Designing a minibinder against anthranilate synthase

The starting design is a 64-residue minibinder that lays two helices against bacterial anthranilate synthase, an enzyme of tryptophan biosynthesis.

Target sequence: MILLIDNYDSFTYNLAHALEALGAEVMVVRNDRIDADRAVAVGPTHLVISPGPGRPSEAGCTLDVVRRLAGRVPTLGVCLGHQAIVEAFGGDIGQARALVHGKASRIDHDGRGVFHGLPRPLEGGRYHSLAAVRVPEPLQVCATSEDGEVMAVRHRDLPVHGVQFHPESVLTPRGAQLVANFLGGRR

Starting design: MITKEEVIELAENLVYGLERFGEIGKGIYEDAPKESDEEFKERVKNHIKNVLIGLNYILSKLDR

Co-folded model of the target and the binder:
Amino acid sequence: MILLIDNYDSFTYNLAHALEALGAEVMVVRNDRIDADRAVAVGPTHLVISPGPGRPSEAGCTLDVVRRLAGRVPTLGVCLGHQAIVEAFGGDIGQARALVHGKASRIDHDGRGVFHGLPRPLEGGRYHSLAAVRVPEPLQVCATSEDGEVMAVRHRDLPVHGVQFHPESVLTPRGAQLVANFLGGRR
Amino acid sequence: MITKEEVIELAENLVYGLERFGEIGKGIYEDAPKESDEEFKERVKNHIKNVLIGLNYILSKLDR
């Protein structure tokens, strides 16, 4: 069973749909209806952190849950969730290079982990004003946009992945394969 | 069987989800002067498709 933390976002259910279409069982819980102790007690097989408004520090239990569970189970953060992973591991979130309201970017990536078998570049839908401005040492940058924005990170040793773009959006045609790579445990 | 509490939660999610999709739509409109008519139309169509995916998922949960 996948625990999906909902950060009060419109795309949370699009993300839940993408996971369930791959045969996963998904428990969606809003970020103010669970805490880190209860998230651990649920005993999920995977952790997924949704998009959402604002900064990671304003997203209820999200940072606490990431700190407790990320790497203990396979973890995927999308948009705000990616930013929460960066912040939880000691990085910094700030203004993105460009404000993007539902446009695809061409995303170069390293072909590993969640990007296994995906085309280079990948088309990825973007809906964000914030981005990682400093990626901490435990994480590595594994994808960038053409203008140099950090588009994905991966933990060097643990199964923790963040993507700034939205694999659940119709603007990301190969997004289902990215989510399948995450569920399959690709390195 | 879906419970009343679960239906209330889905209704709340519908409300804030539509509000957030509306904010995305405002951004699409603000960018329209920078795009061709075909680019703008395609972005509107894709936004509608994303809204429908989310709404159809919520609807399917009411059939539990």

On the first helix, E9 and E12 form salt bridges with target R30, and Y16 rests on target Y8. On the second, N50 hydrogen bonds around target S169 and V170, while Y57 and K61 engage target E20. Residues belong to the binder unless marked as the target's. Every structure and binding effect here is a computed, presumably reasonable guess, and none is a measurement. Each mutant is made from the parent sequence, the best design so far.

Q: N50 hydrogen bonds to target Y127, S169 and V170, and Y57 to target E20. What happens with N50L and Y57L?

A: The mutant ranks far worse and cannot be placed reliably on the target. Leucine side chains cannot hydrogen bond, a likely cause at either position.

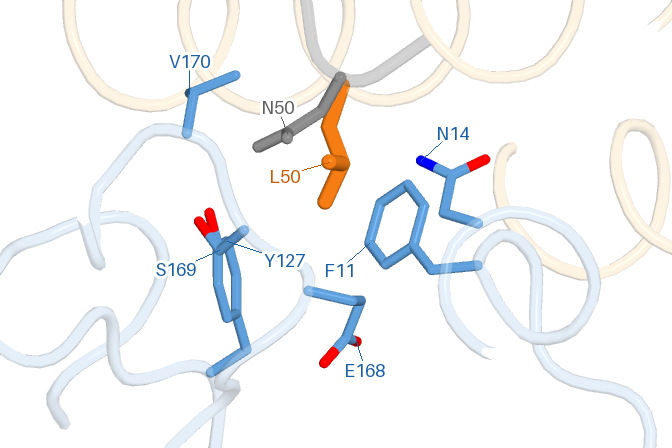
N50L is shown with the old side chain gray, the new one orange, and target residues including Y127, S169 and V170 blue. These views use one predicted model apiece and draw its polar contacts as dashes; the text goes by what most predictions agree on, which may be fewer bonds.

Q: N13 only grazes target D6 and R30, and F21 has no lasting contact. How do N13H and F21W fare?

A: They are predicted to improve binding and enter the parent sequence. H13 lies against target Y13, and W21 against target S10 and F11. The larger rings probably fill empty space.

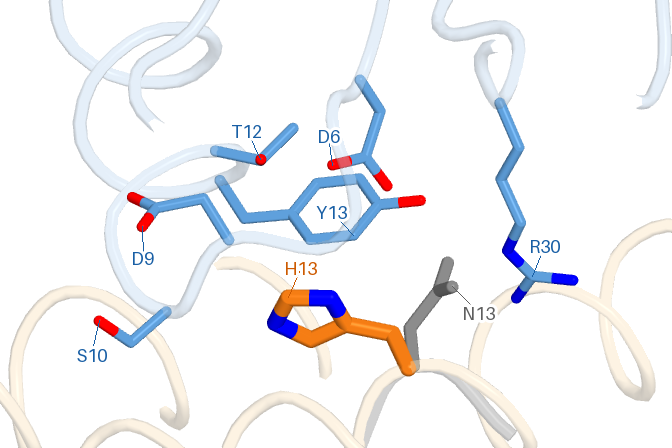
N13H is shown near target D6, Y13 and R30.

Q: G27 brushes target H101, while N50 holds its hydrogen-bond network. What do G27Q and N50L do?

A: The pair underperforms in silico. Q27 reaches target H101 and L50 meets target F11 and S169, but the side-chain hydrogen bonds of N50 vanish. Packing seems a poor substitute for them.

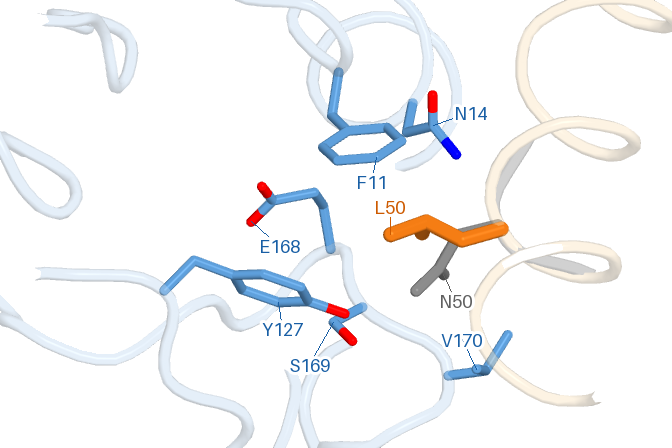
N50L appears among target F11, Y127, S169 and V170.

Q: E12 pairs with target R30 and R33, and Y16 hydrogen bonds to target D6 and R30. What follows from E12L and Y16F?

A: Binding is predicted to be greatly impaired. L12 hardly reaches target R30, and F16 still packs but lacks the bonding hydroxyl. This charged patch probably needs its polar partners, despite new bonds nearby.

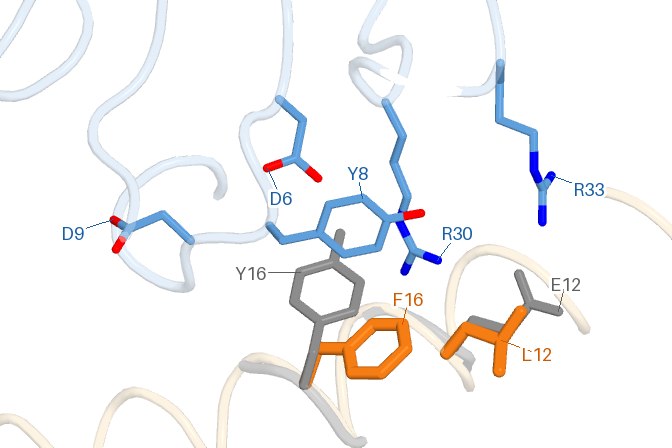
Y16F and E12L appear beside target D6, Y8, R30 and R33.

Q: N50 bonds to the backbone of target V170, and I53 leans on target N14. What about N50E and I53L?

A: This mutant ranks far worse, and its placement becomes uncertain. Glutamate adds charge and cannot donate hydrogen bonds as asparagine does, which may explain it, though I53L could contribute.

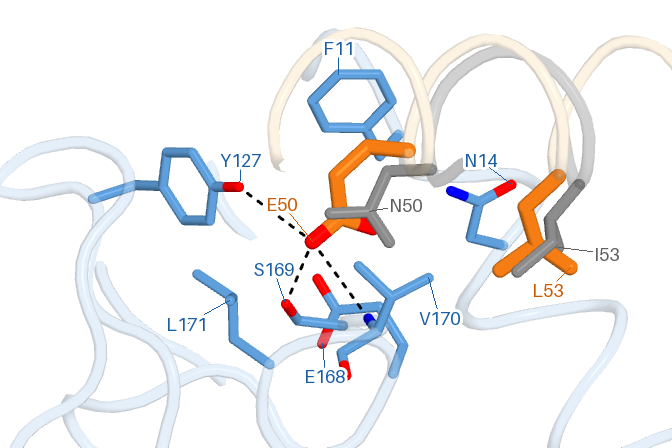
N50E and I53L are drawn with target N14, S169 and V170.

Q: E12 pairs with target R30 and R33, and N46 sits against target V170 and L171. How do E12A and N46I compare?

A: They underperform badly in silico, with no dependable binding arrangement. Removing the acid is a plausible cause, although branched isoleucine might also fit poorly against the target loop.

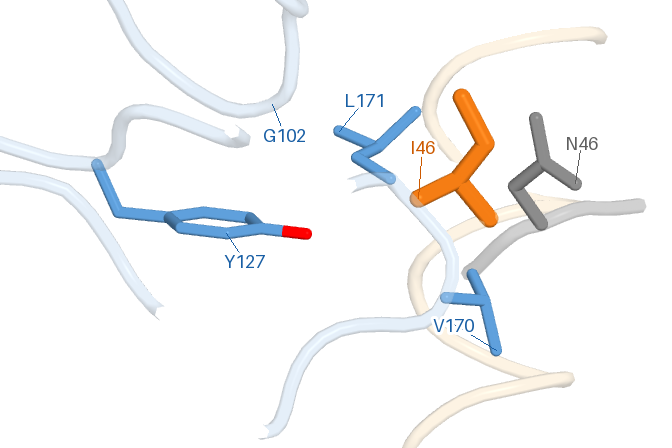
N46I is shown by target V170 and L171.

Q: Neither G25 nor H47 keeps steady contact with the target. What comes of G25F and H47Q?

A: The mutant outperforms the parent sequence in silico and replaces it. Q47 just skims target F11 and Y127, F25 finds no steady partner, and E9 loses its salt bridges. These contacts do not explain the gain.

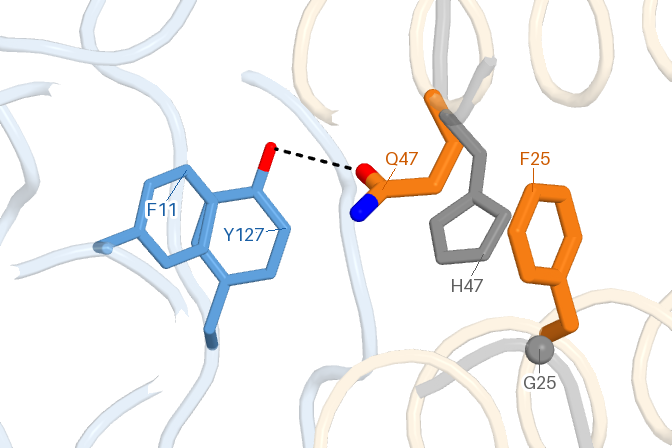
H47Q and G25F are drawn with target F11 and Y127.

Q: K49 rests on target V170, and Y57 spans target Y13, A16, H17 and E20. What do K49Q and Y57I change?

A: They are predicted to impair binding. Q49 nearly loses target V170, and I57 keeps only target Y13 and H17. Tyrosine's reach and hydroxyl probably suit this target helix better.

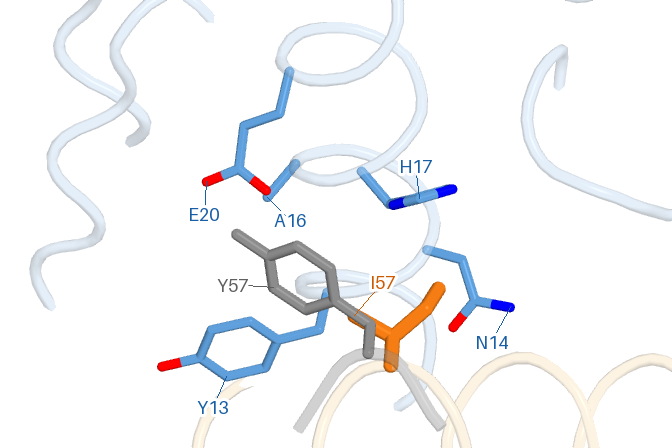
Y57I appears alongside target Y13, A16, H17 and E20.

Q: W21 covers target S10 and F11, and R43 bonds to the backbone of target H101 and G102. Where do W21E and R43F rank?

A: They rank far worse. E21 hydrogen bonds to target S10 but leaves target F11, while F43 trades backbone bonds for packing. Losing either the aromatic contact or those bonds could be responsible.

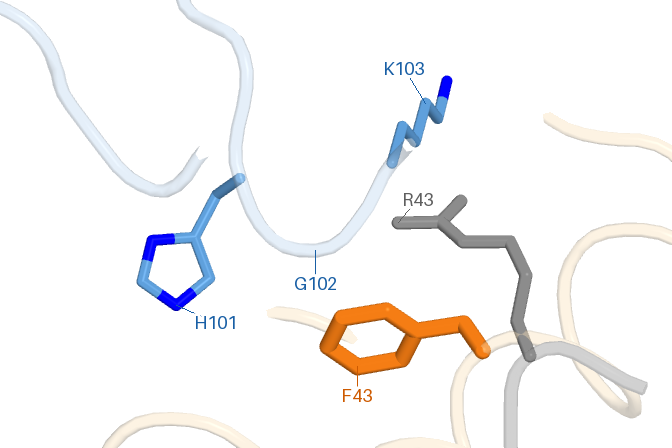
R43F is shown beside target H101, G102 and K103.

Q: E12 forms salt bridges with target R30 and R33, and R20 lies along target S10 and P53. What happens with E12Q and R20F?

A: The mutant underperforms in silico. Q12 offers target R30 only a hydrogen bond, and F20 misses target P53. Both losses may matter, even though E9 regains its salt bridges.

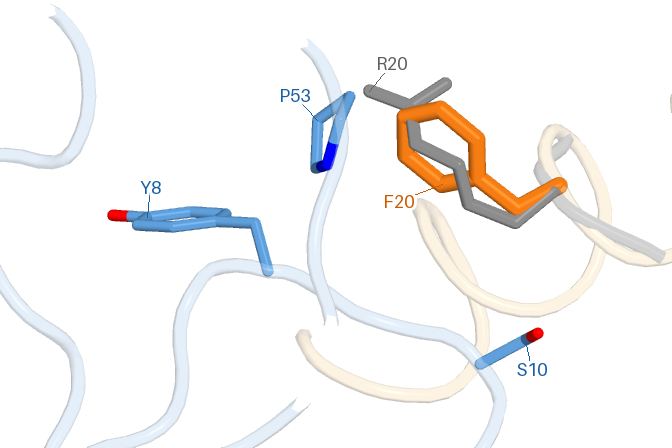
R20F is drawn with target Y8, S10 and P53.

Q: G27 lightly touches target H101, and G54 target Y13 and N14. How do G27A and G54M fare?

A: Together they rank better and join the parent sequence. A27 settles against target H101 and M54 against target Y13. The added packing likely helps, and replacing glycines may also steady the helices.

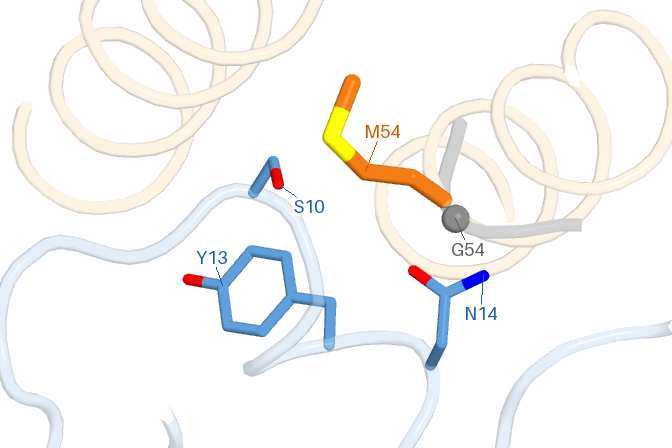
G54M appears near target S10, Y13 and N14.

Q: R20 contacts target S10 and P53, and I24 target Y127. What follows from R20K and I24S?

A: The pair is predicted to impair binding severely. K20 retains only target S10, and S24 has no steady contact. The smaller side chains probably leave gaps in the interface.

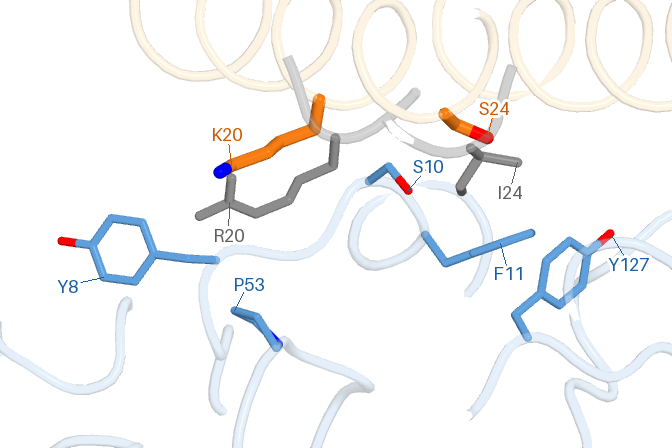
R20K and I24S are shown with target S10, P53 and Y127.

Q: G17 grazes target S10, and A27 sits on target H101. What do G17N and A27Q do?

A: They rank far worse. Both new side chains pack against those same partners, but I53 loses target N14 and M54 loses target Y13. The added bulk may keep the second helix from seating fully.

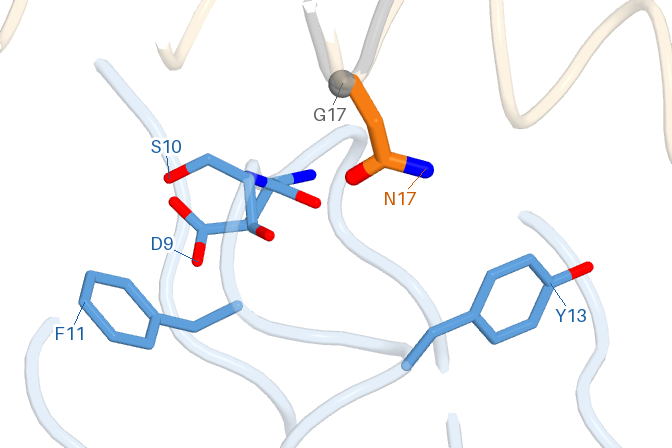
G17N appears among target D9, S10, F11 and Y13.

Q: H13 and Y16 both hydrogen bond to target D6. What is the effect of H13E and Y16K?

A: The mutant underperforms by a wide margin in silico. E13 pairs with target R30 and K16 with target D6, but E13 also sits near that same aspartate. Repulsion, plus L10 and I58 leaving target Y13, may outweigh the new salt bridges.

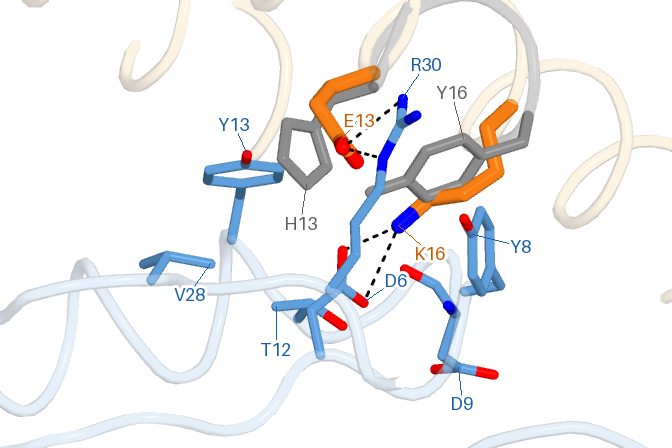
H13E and Y16K are drawn with target D6, Y8, Y13 and R30.

Q: L10 leans on target Y13, and H13 bonds to target D6 and Y13. What about L10S and H13N?

A: They rank worse. N13 bonds to target Y13 and R30 but leaves target D6, and neither S10 nor M54 packs against target Y13. Thinner hydrophobic cover on that ring is a likely cost.

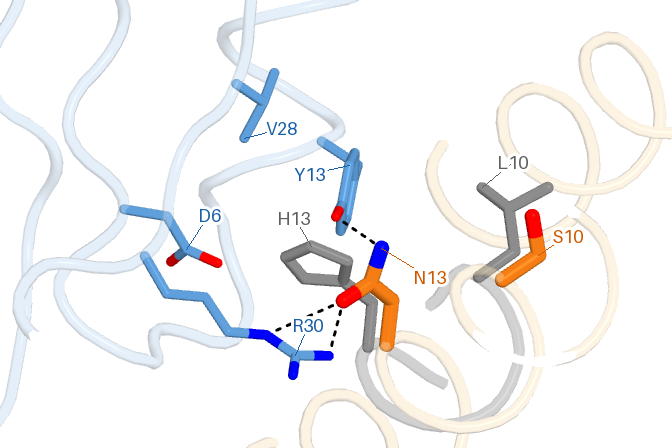
H13N and L10S appear near target D6, Y13 and R30.

Q: R43 bonds to the target backbone beside positively charged target K103, and I58 touches target Y13. How do R43E and I58A compare?

A: The mutant ranks about the same, so the parent sequence stays. E43 forms a salt bridge with target K103, and A58 still touches target Y13. The charge match may offset the lost backbone bonds.

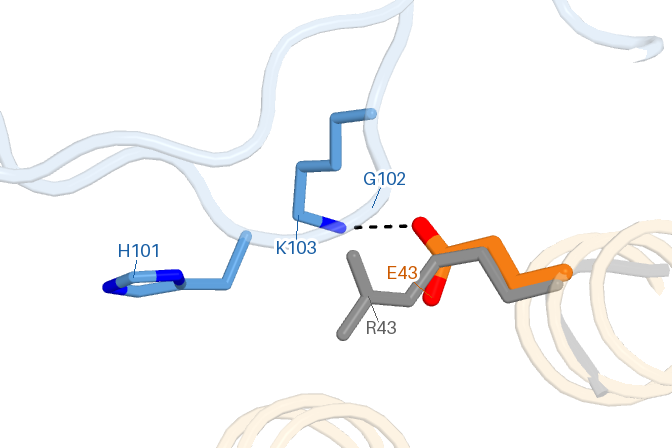
R43E is shown beside target H101, G102 and K103.

The best design carries N13H, F21W, G25F, G27A, H47Q and G54M. It ranks far better than the start, and its interface is predicted with confidence.

Final design: MITKEEVIELAEHLVYGLERWGEIFKAIYEDAPKESDEEFKERVKNQIKNVLIMLNYILSKLDR

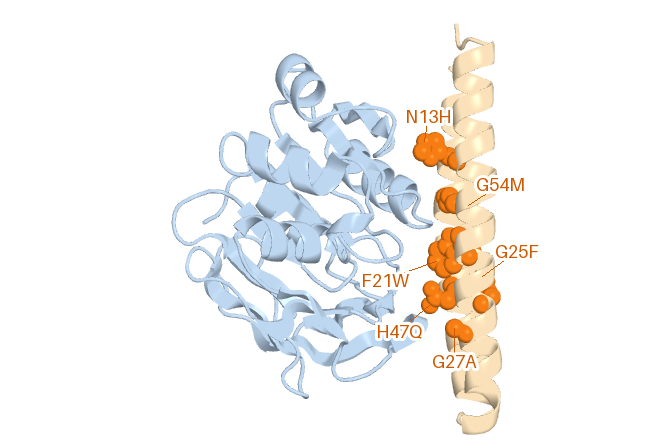
The final complex shows the target in pale blue and the binder in pale orange, with side chains that differ from the start as orange spheres.

Because the mutations come in pairs, what this target wants at any single position is an inference. On the first helix, the predictions favor an acid at 12 facing target R30, and hydrogen-bonding rings, H13 and Y16, facing target D6. They also favor long R20 reaching target P53, aromatic W21 on target F11, hydrophobic I24 on target Y127, and small residues at 17 and 27.

On the second helix, they favor the N50 amide bonded to target Y127, S169 and V170, with N46 and K49 packed nearby, and Y57 stretching to target E20. M54 joins L10 in giving target Y13 hydrophobic cover, while positions 43 and 58 show some tolerance. The predictions argue against removing the charge at 12, replacing N50 or Y57, putting an acid beside target D6, or adding bulk at 17 and 27 together.